Antibody Fv variants against bacterial mannose-6-phosphate isomerase

The target is a bacterial mannose-6-phosphate isomerase: MVKVNESEREYRFGDSGPKYLRRGPHLSSGVVVFKPGQDFQGHHHKIMEESFLIIEGELDFYIDDVLVKCVQGDLITAEPGETHYIINNSTSNAKAVFMLAPFQDQDKYVQE

The starting Fv, with heavy (H:) and light (L:) chains each numbered sequentially: VH: QITLKESGPTLVKPTQTLTLTCTVSGFSLTNQAVHWIRQPPGKALEWLGVIFPWDYKRYNAAFMSRLTITKDNSKNQVVLTMNNMDPVDTATYYCARQTIGQYALAYWGQGTLVTVSS VL: DIQMTQSPSSLSASVGDRVTITCKASQDVNKYLAWYQQKPGKAPKLLIYDASNRATGVPDRFSGSGYGTDFTFTISSLQPEDIATYFCQQVYNMRGTFGQGTKLEIK

Backbone model:
Amino acid sequence: MVKVNESEREYRFGDSGPKYLRRGPHLSSGVVVFKPGQDFQGHHHKIMEESFLIIEGELDFYIDDVLVKCVQGDLITAEPGETHYIINNSTSNAKAVFMLAPFQDQDKYVQE
Amino acid sequence: QITLKESGPTLVKPTQTLTLTCTVSGFSLTNQAVHWIRQPPGKALEWLGVIFPWDYKRYNAAFMSRLTITKDNSKNQVVLTMNNMDPVDTATYYCARQTIGQYALAYWGQGTLVTVSS
Amino acid sequence: DIQMTQSPSSLSASVGDRVTITCKASQDVNKYLAWYQQKPGKAPKLLIYDASNRATGVPDRFSGSGYGTDFTFTISSLQPEDIATYFCQQVYNMRGTFGQGTKLEIK
């Protein structure tokens, strides 16, 4: 059994960005915060699927460049090979739980 | 309050590289995407590309071999570079952005006419 | 890329007429369709977003409808200042493509 409270971990950018709570051996998971207007670099995975459960606010997902607006309670999954780019096109913070499976140590490919 | 303004050369010779600058005011490039659109005289609007806050970019497939969009957040500038200009590239070039929470282009620059001729 | 086809390419109407312009997408764009007005020598002006919502300050005579692939733009009572070219744009994907435009003239 493994237990972690998110307060024990730091966001990548202090008060925004990703925060991993679990990394392997079978999956990775954490939380991510987007400030208003904040985005991150678009990418895809070759082996892993990546899911996002929106728990606060709203986020725009572009899956292979197609817009899917996600609100609190929505779960969206980028399948292996699908590029996903995410931006907070709102005036409030947004927060999501992210999940990656099956765990791969290096499986992130930046979209050009 | 929110403004975009295109600047750069108005005359370019065939085969030369065009560089246009979009100077923005009233908002930050760290949280807003900027689009480039052109319009040949008397013809339709043609979407060229977009740059997002973390430098994520997409281009019109017809131009992607010779089109580059870059930006400098500290200077409030978005730069369009188009290589190998041809007389058919004569057009008015616009930069534009969307309203927060929407996707349509609510804010446009006045445009700059670029003529490509010998 | 998603192609946008407008009809008609040009049209003449009298003041007070109801004017209708259509836009067809080559694939489903949900509600993510915008309409712009462009007067000679000016940048485009956003009139309608999300297929049917008027942008701020746009008069009630301008309206839009549709979903998926078939969209309609209407001016309920044409005014002299409505002389312009009208464009649709899909914003369903990042590569937001425009229709070819409809030139509107007053008789």

Every structure and every effect on binding described here is a model's prediction, not a measurement.

Trial 1 makes H:Q98N in CDR-H3, where H:Gln98 only grazes target Asn89. The variant is a better predicted binder than the start and becomes the working design. The shorter amide is just as marginal a contact, but elsewhere H:Tyr56 now meets target Gln41, H:Arg58 hydrogen-bonds to the backbone of target Glu112, and H:Ile100 reaches target Thr91. The benefit may therefore be indirect, arising from how the loops settle.

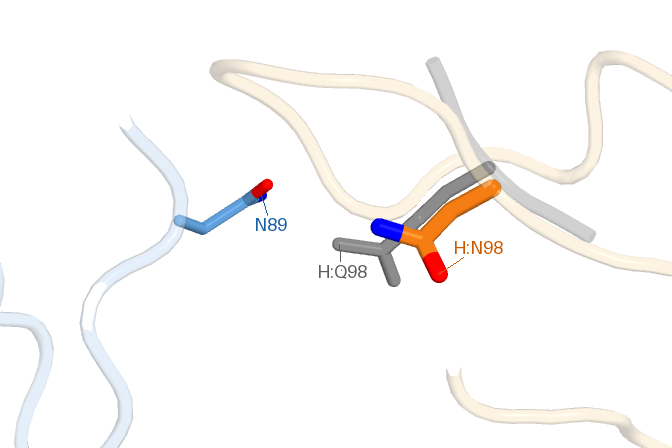
H:Q98N beside target Asn89, with the old side chain in gray, the new one in orange and the target in blue. These views use one predicted model apiece and draw its polar contacts as dashes; the text follows the consensus of the predictions, so the two can differ.

Trial 2 combines H:A33G + H:Y56F. H:Ala33 in CDR-H1 has no lasting contact with the target, while H:Tyr56 in CDR-H2 lies against target Gln41, Gly42 and Tyr85. The calculation favors the pair, and both mutations are carried forward. H:Gly33 also stays out of steady contact, and H:Phe56 keeps target Gly42 and Tyr85. Target Gln41 now meets H:Trp54, and the bond from H:Arg58 to target Glu112 disappears. The tyrosine hydroxyl seems dispensable, but the gain cannot be assigned to either mutation alone.

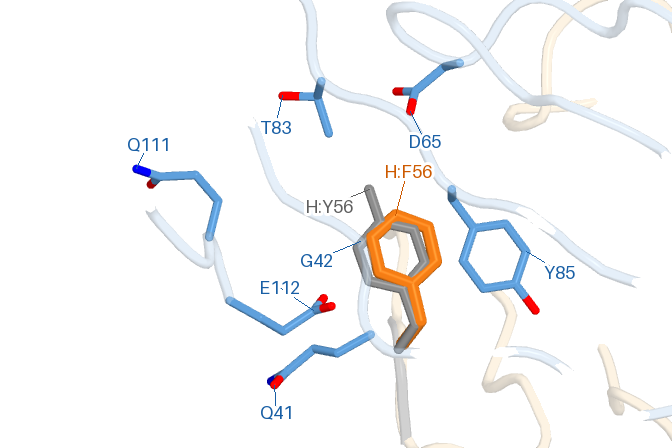
H:Y56F among target residues including Gln41, Gly42 and Tyr85.

Trial 3, L:Y32N, replaces a CDR-L1 tyrosine that rests against target Leu67 and Lys69. The result is a poorer predicted binder, so the tyrosine stays. L:Asn32 only brushes the leucine and no longer reaches the lysine. A small polar amide probably cannot cover the aliphatic parts of those side chains as a broad ring does.

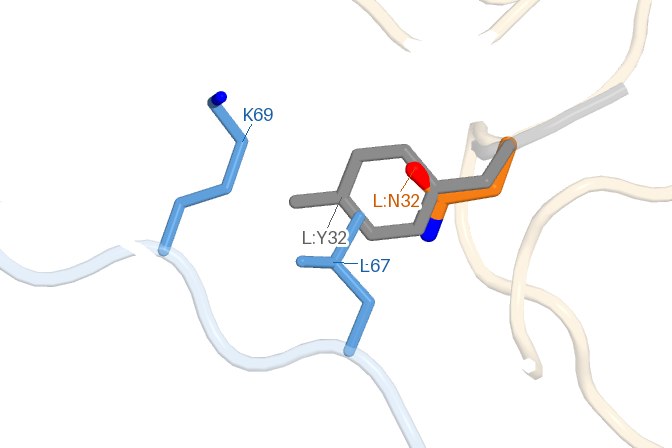
L:Y32N with target Leu67 and Lys69.

Trial 4 is H:R58K in CDR-H2, where H:Arg58 lies against target Asp65 and forms a salt bridge with it. The predicted loss is large, and the working design keeps arginine. Lysine retains both the contact and the salt bridge, and the only loss elsewhere is between H:Trp54 and target Gln41. The flat guanidinium group may fit the carboxylate better than an amine does, but the contacts do not explain a penalty of this size.

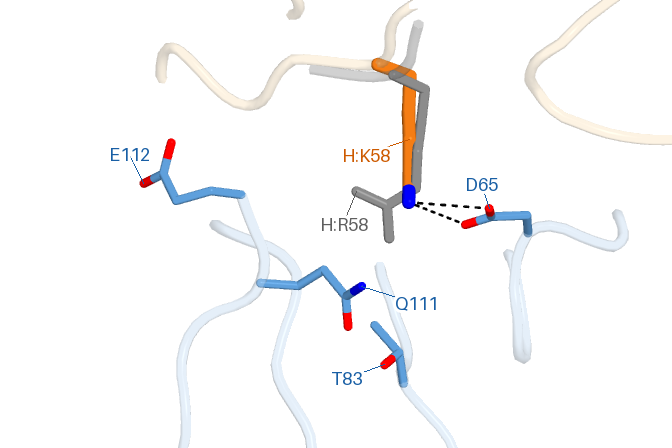
H:R58K with target Asp65, Thr83, Gln111 and Glu112.

Trial 5 pairs H:F56L + L:Y92E. H:Phe56 touches target Gly42 and Tyr85, while L:Tyr92 in CDR-L3 leans on target Val66 and shares a main-chain hydrogen bond with target Leu67. The combination is strongly disfavored by the calculation, and neither mutation is kept. H:Leu56 contacts target Tyr85 and Gln111 but leaves Gly42. L:Glu92 holds the main-chain bond but loses target Val66, and H:Ile100 parts from target Thr91. Removing a flat ring at one site and putting a charge near a valine at the other could each be costly, and this trial cannot separate them.

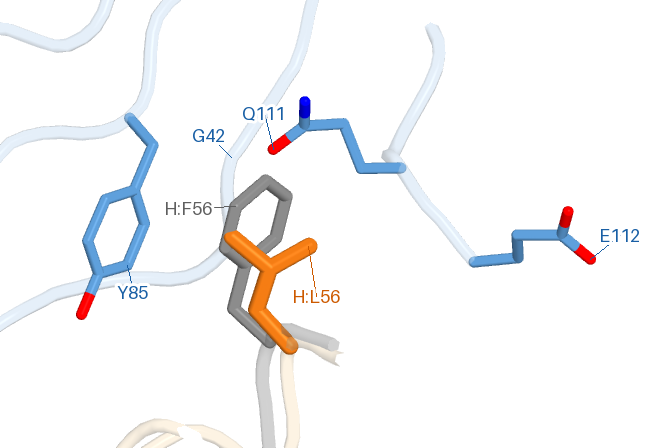
H:F56L with target Gly42, Tyr85, Gln111 and Glu112.

Trial 6 makes L:M94T in CDR-L3. L:Met94 fits against target Tyr62, Asp65 and Tyr85, and its backbone hydrogen-bonds to that of the aspartate. This is a much poorer predicted binder, and methionine remains. Threonine still touches target Tyr62 and Asp65, but the Tyr85 contact and the backbone bond are gone. A short, beta-branched side chain likely cannot span the two rings as flexible methionine does, and it may also shift the main chain.

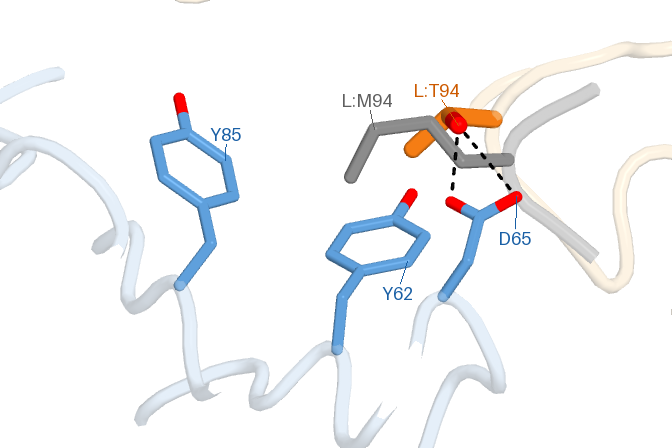
L:M94T with target Tyr62, Asp65 and Tyr85.

Trial 7 is H:W54S in CDR-H2. H:Trp54 contacts target Phe13, Phe40 and Gln41, with a hydrogen bond from its backbone to target Asp39. The mutation brings a predicted gain and joins the working design. Serine gives up target Phe13 but keeps Phe40 and the backbone bond to Asp39. It also sits against that aspartate, hydrogen-bonds to it through its hydroxyl, and adds a backbone bond to target Gln41. A small polar residue apparently lets the two loops bond more closely, which may be worth more than the surface the indole covers.

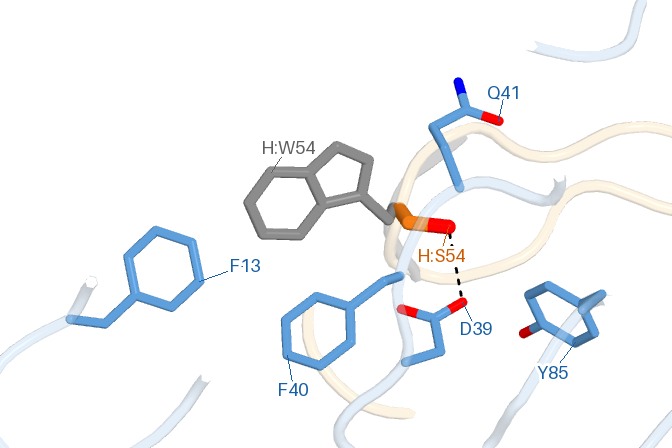
H:W54S with target Phe13, Asp39, Phe40, Gln41 and Tyr85.

Trial 8 changes the neighboring residue with H:P53Y. In the working design, H:Pro53 rests on target Asp39. The calculation disfavors the variant by a wide margin, so proline is retained. Tyrosine spreads across target Gly37, Gln38 and Asp39, and L:Asn93 gains contact with target Val66. These added contacts do not account for the loss. One possibility is that a bulky, rigid ring is hard to accommodate against this loop.

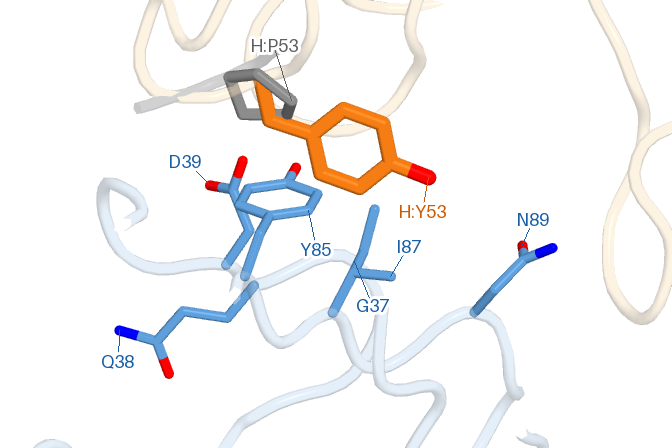
H:P53Y near target residues including Gly37, Gln38 and Asp39.

Trial 9, H:F56W, enlarges the ring that now touches target Gly42, Tyr85 and Gln111. Predicted binding is about the same, and phenylalanine stays. Tryptophan keeps target Gly42 and Tyr85 while exchanging Gln111 for Gln41 and Thr83. Either aromatic face seems able to cover the glycine and tyrosine, with no evident reward for extra area.

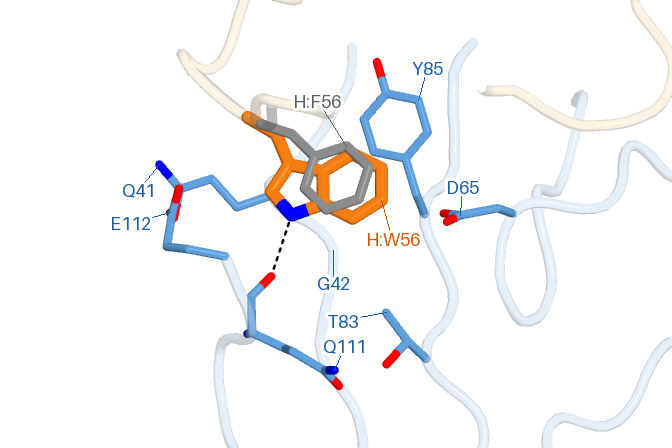
H:F56W among target residues including Gln41, Gly42, Thr83, Tyr85 and Gln111.

Trial 10, H:F56I, puts a branched aliphatic side chain in place of the same ring, again starting from contacts with target Gly42, Tyr85 and Gln111. It gives a predicted loss and is set aside. Isoleucine touches target Gln41 and Tyr85 but misses Gly42. H:Asn31 loses target Gly37 and H:Ser54 loses its backbone bond to target Gln41, although H:Pro53 and H:Tyr103 pick up target Ile87 and Tyr62, respectively. Tyrosine, phenylalanine and tryptophan all reach target Gly42, whereas leucine and isoleucine do not, suggesting that a flat ring best suits the exposed backbone there.

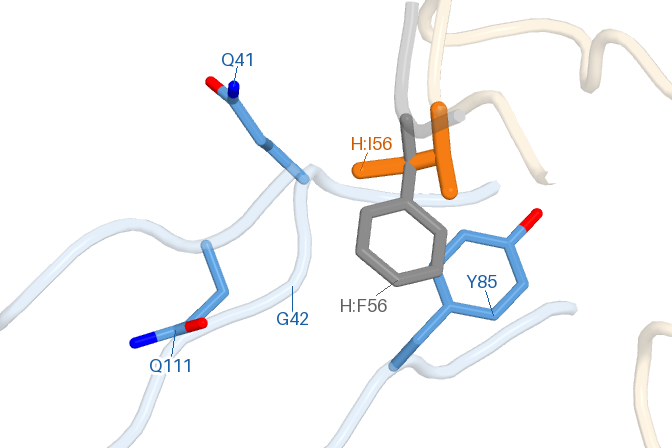
H:F56I with target Gln41, Gly42, Tyr85 and Gln111.

Trial 11 makes H:G101T in CDR-H3, where the backbone of H:Gly101 hydrogen-bonds to target Asn89, including its main chain. The variant is a far poorer predicted binder and is not kept. Threonine loses that bonding and scarcely meets the asparagine. Its neighbors suffer too, as H:Gln102 loses its backbone bond to target Asn89, H:Tyr103 stops resting on that residue, and H:Ile100 leaves target Thr91. H:Tyr103 does gain a hydrogen bond to target Lys69, and L:Asn93 a contact with target Val66. Branching so close to the backbone may prevent the loop from taking the shape that pairs with the target.

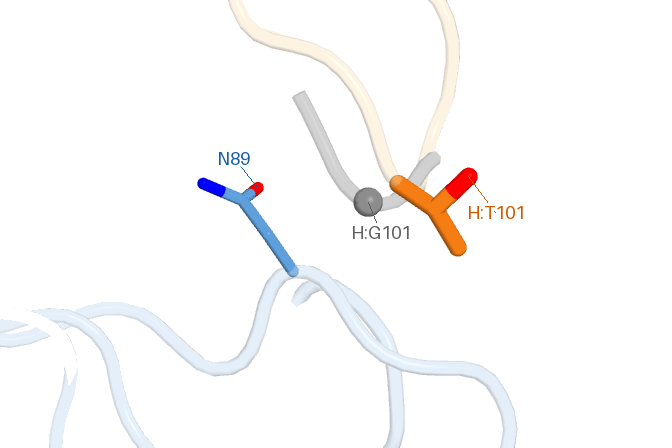
H:G101T beside target Asn89.

Trial 12, H:G101K, puts lysine in place of the same glycine, whose backbone bonds to target Asn89. The calculation finds little difference, and the working design keeps glycine. Lysine preserves the main-chain pairing with target Asn89, touches target Glu58 and Ser90, forms a salt bridge with the glutamate, and bonds through its backbone to target Lys69. A backbone bond to target Asn89 appears at H:Thr99 and disappears at H:Gln102, while H:Asn31 loses target Gly37 and H:Ile100 loses target Thr91. The gains and losses plausibly cancel. Glycine is evidently not required, and an unbranched side chain seems acceptable if the main-chain pairing survives.

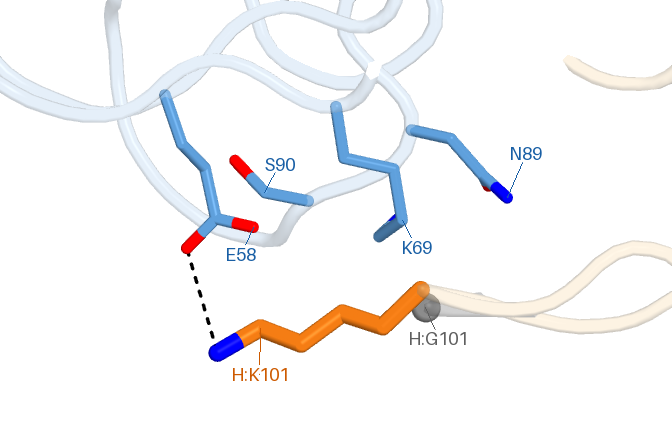
H:G101K with target Glu58, Lys69, Asn89 and Ser90.

Trial 13 is L:Y92M, at the tyrosine that contacts target Val66 and pairs with the backbone of target Leu67. Predicted binding is essentially unchanged, and the mutation is not adopted. Methionine maintains both interactions, and H:Tyr103 adds a contact with target Tyr62. A nonpolar chain appears to cover the valine about as well as a ring.

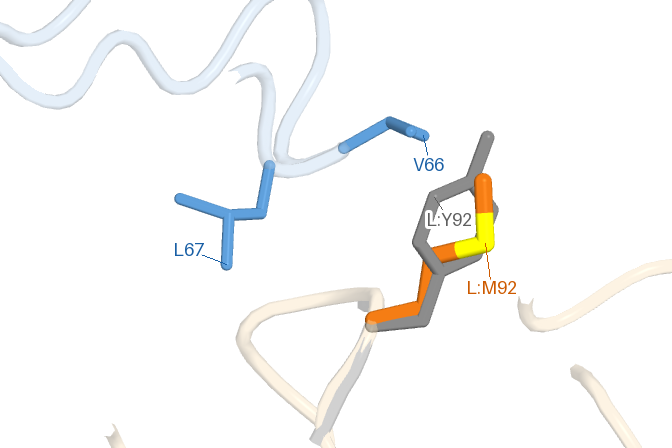
L:Y92M with target Val66 and Leu67.

Trial 14, L:Y92H, sets a smaller, more polar ring where that tyrosine meets target Val66 and Leu67. The variant comes out level with the working design in the calculation, so tyrosine remains. Histidine keeps the valine contact and the main-chain bond, and also leans against the leucine. The position looks tolerant among residues that preserve both interactions, something glutamate fails to do in the paired mutation of trial 5.

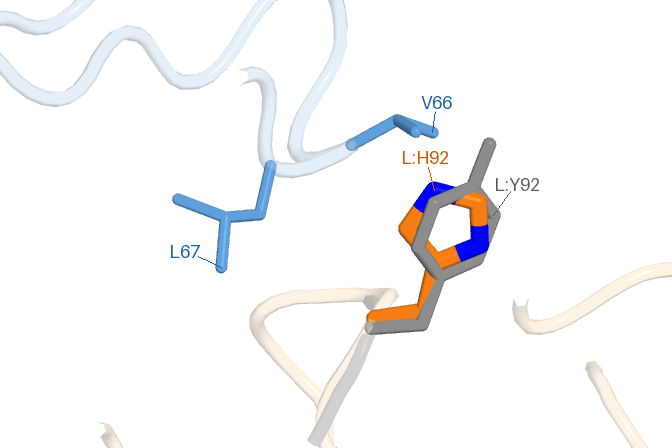
L:Y92H with target Val66 and Leu67.

Trial 15 makes H:T99N in CDR-H3, where H:Thr99 has only a glancing contact with target Asn89. There is no clear predicted gain or loss, and threonine stays. The new asparagine is equally peripheral. H:Pro53 gains target Ile87, while H:Tyr103 no longer lies against target Asn89 and L:Tyr32 loses target Lys69. Neither side chain tried at this position seems to contribute much directly.

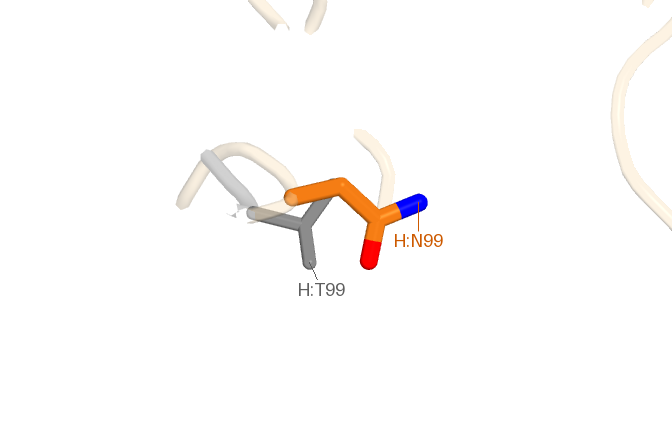
H:T99N, with no target residue close enough to be drawn.

Trial 16, H:P53Q, replaces the CDR-H2 proline that sits against target Asp39. Predicted binding holds about steady, leaving the working design as it is. Glutamine keeps that contact and adds a hydrogen bond to the backbone of target Gly37, while H:Ile100 loses target Thr91. Proline thus appears replaceable, and a slim, flexible side chain may fit where the tyrosine ring of trial 8 is penalized.

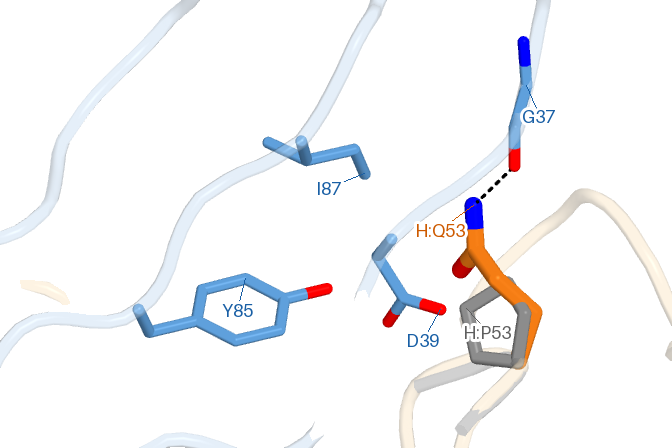
H:P53Q with target Gly37, Asp39, Tyr85 and Ile87.

The best design overall is the one from trial 7, carrying H:A33G + H:W54S + H:Y56F + H:Q98N. It is a far better predicted binder than the start, and its interface is modelled with confidence.

Its sequence is: VH: QITLKESGPTLVKPTQTLTLTCTVSGFSLTNQGVHWIRQPPGKALEWLGVIFPSDFKRYNAAFMSRLTITKDNSKNQVVLTMNNMDPVDTATYYCARNTIGQYALAYWGQGTLVTVSS VL: DIQMTQSPSSLSASVGDRVTITCKASQDVNKYLAWYQQKPGKAPKLLIYDASNRATGVPDRFSGSGYGTDFTFTISSLQPEDIATYFCQQVYNMRGTFGQGTKLEIK

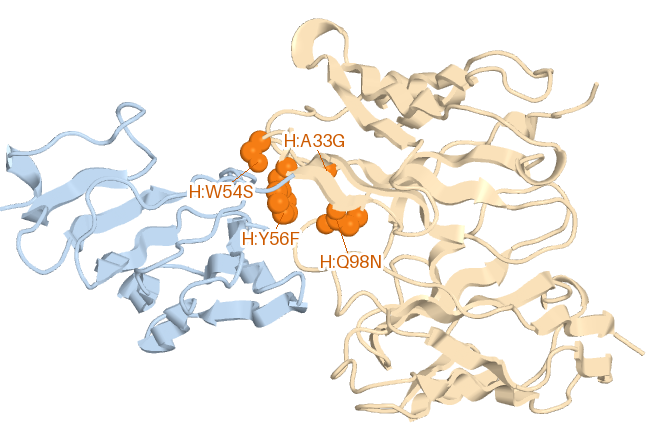
The whole final complex, with the target in pale blue, the binder in pale orange and the side chains that differ from the start as orange spheres.

The predictions favor a binder that pairs its backbone with this target, through H:Gly101 to target Asn89, L:Tyr92 to target Leu67 and L:Met94 to target Asp65. Around target Tyr85 they favor an aromatic ring at H:56, either phenylalanine or tryptophan, that also covers target Gly42, together with the long, flexible methionine at L:94. They prefer arginine at H:58 against target Asp65, tyrosine at L:32 over target Leu67 and Lys69, and a small hydrogen-bonding serine at H:54 beside target Asp39. Asparagine is preferred to glutamine at H:98, probably indirectly, while glycine at H:33 is supported only as part of a pair. H:Phe52 on target Tyr85, H:Tyr103 on target Asp60 and the salt bridge from L:Arg95 to target Asp65 also belong to the modelled interface, but no trial varies them.

There is latitude, without predicted gain, for methionine or histidine at L:92, glutamine at H:53, asparagine at H:99 and lysine at H:101. The calculations argue most strongly against threonine at H:101 or L:94, tyrosine at H:53, lysine at H:58 and the combination H:F56L + L:Y92E, and they also disfavor isoleucine at H:56 and asparagine at L:32. On this surface, neither added contacts nor a conserved charge ensures that predicted binding holds, and the favored designs keep both the main-chain hydrogen bonds and the close side-chain fit around them.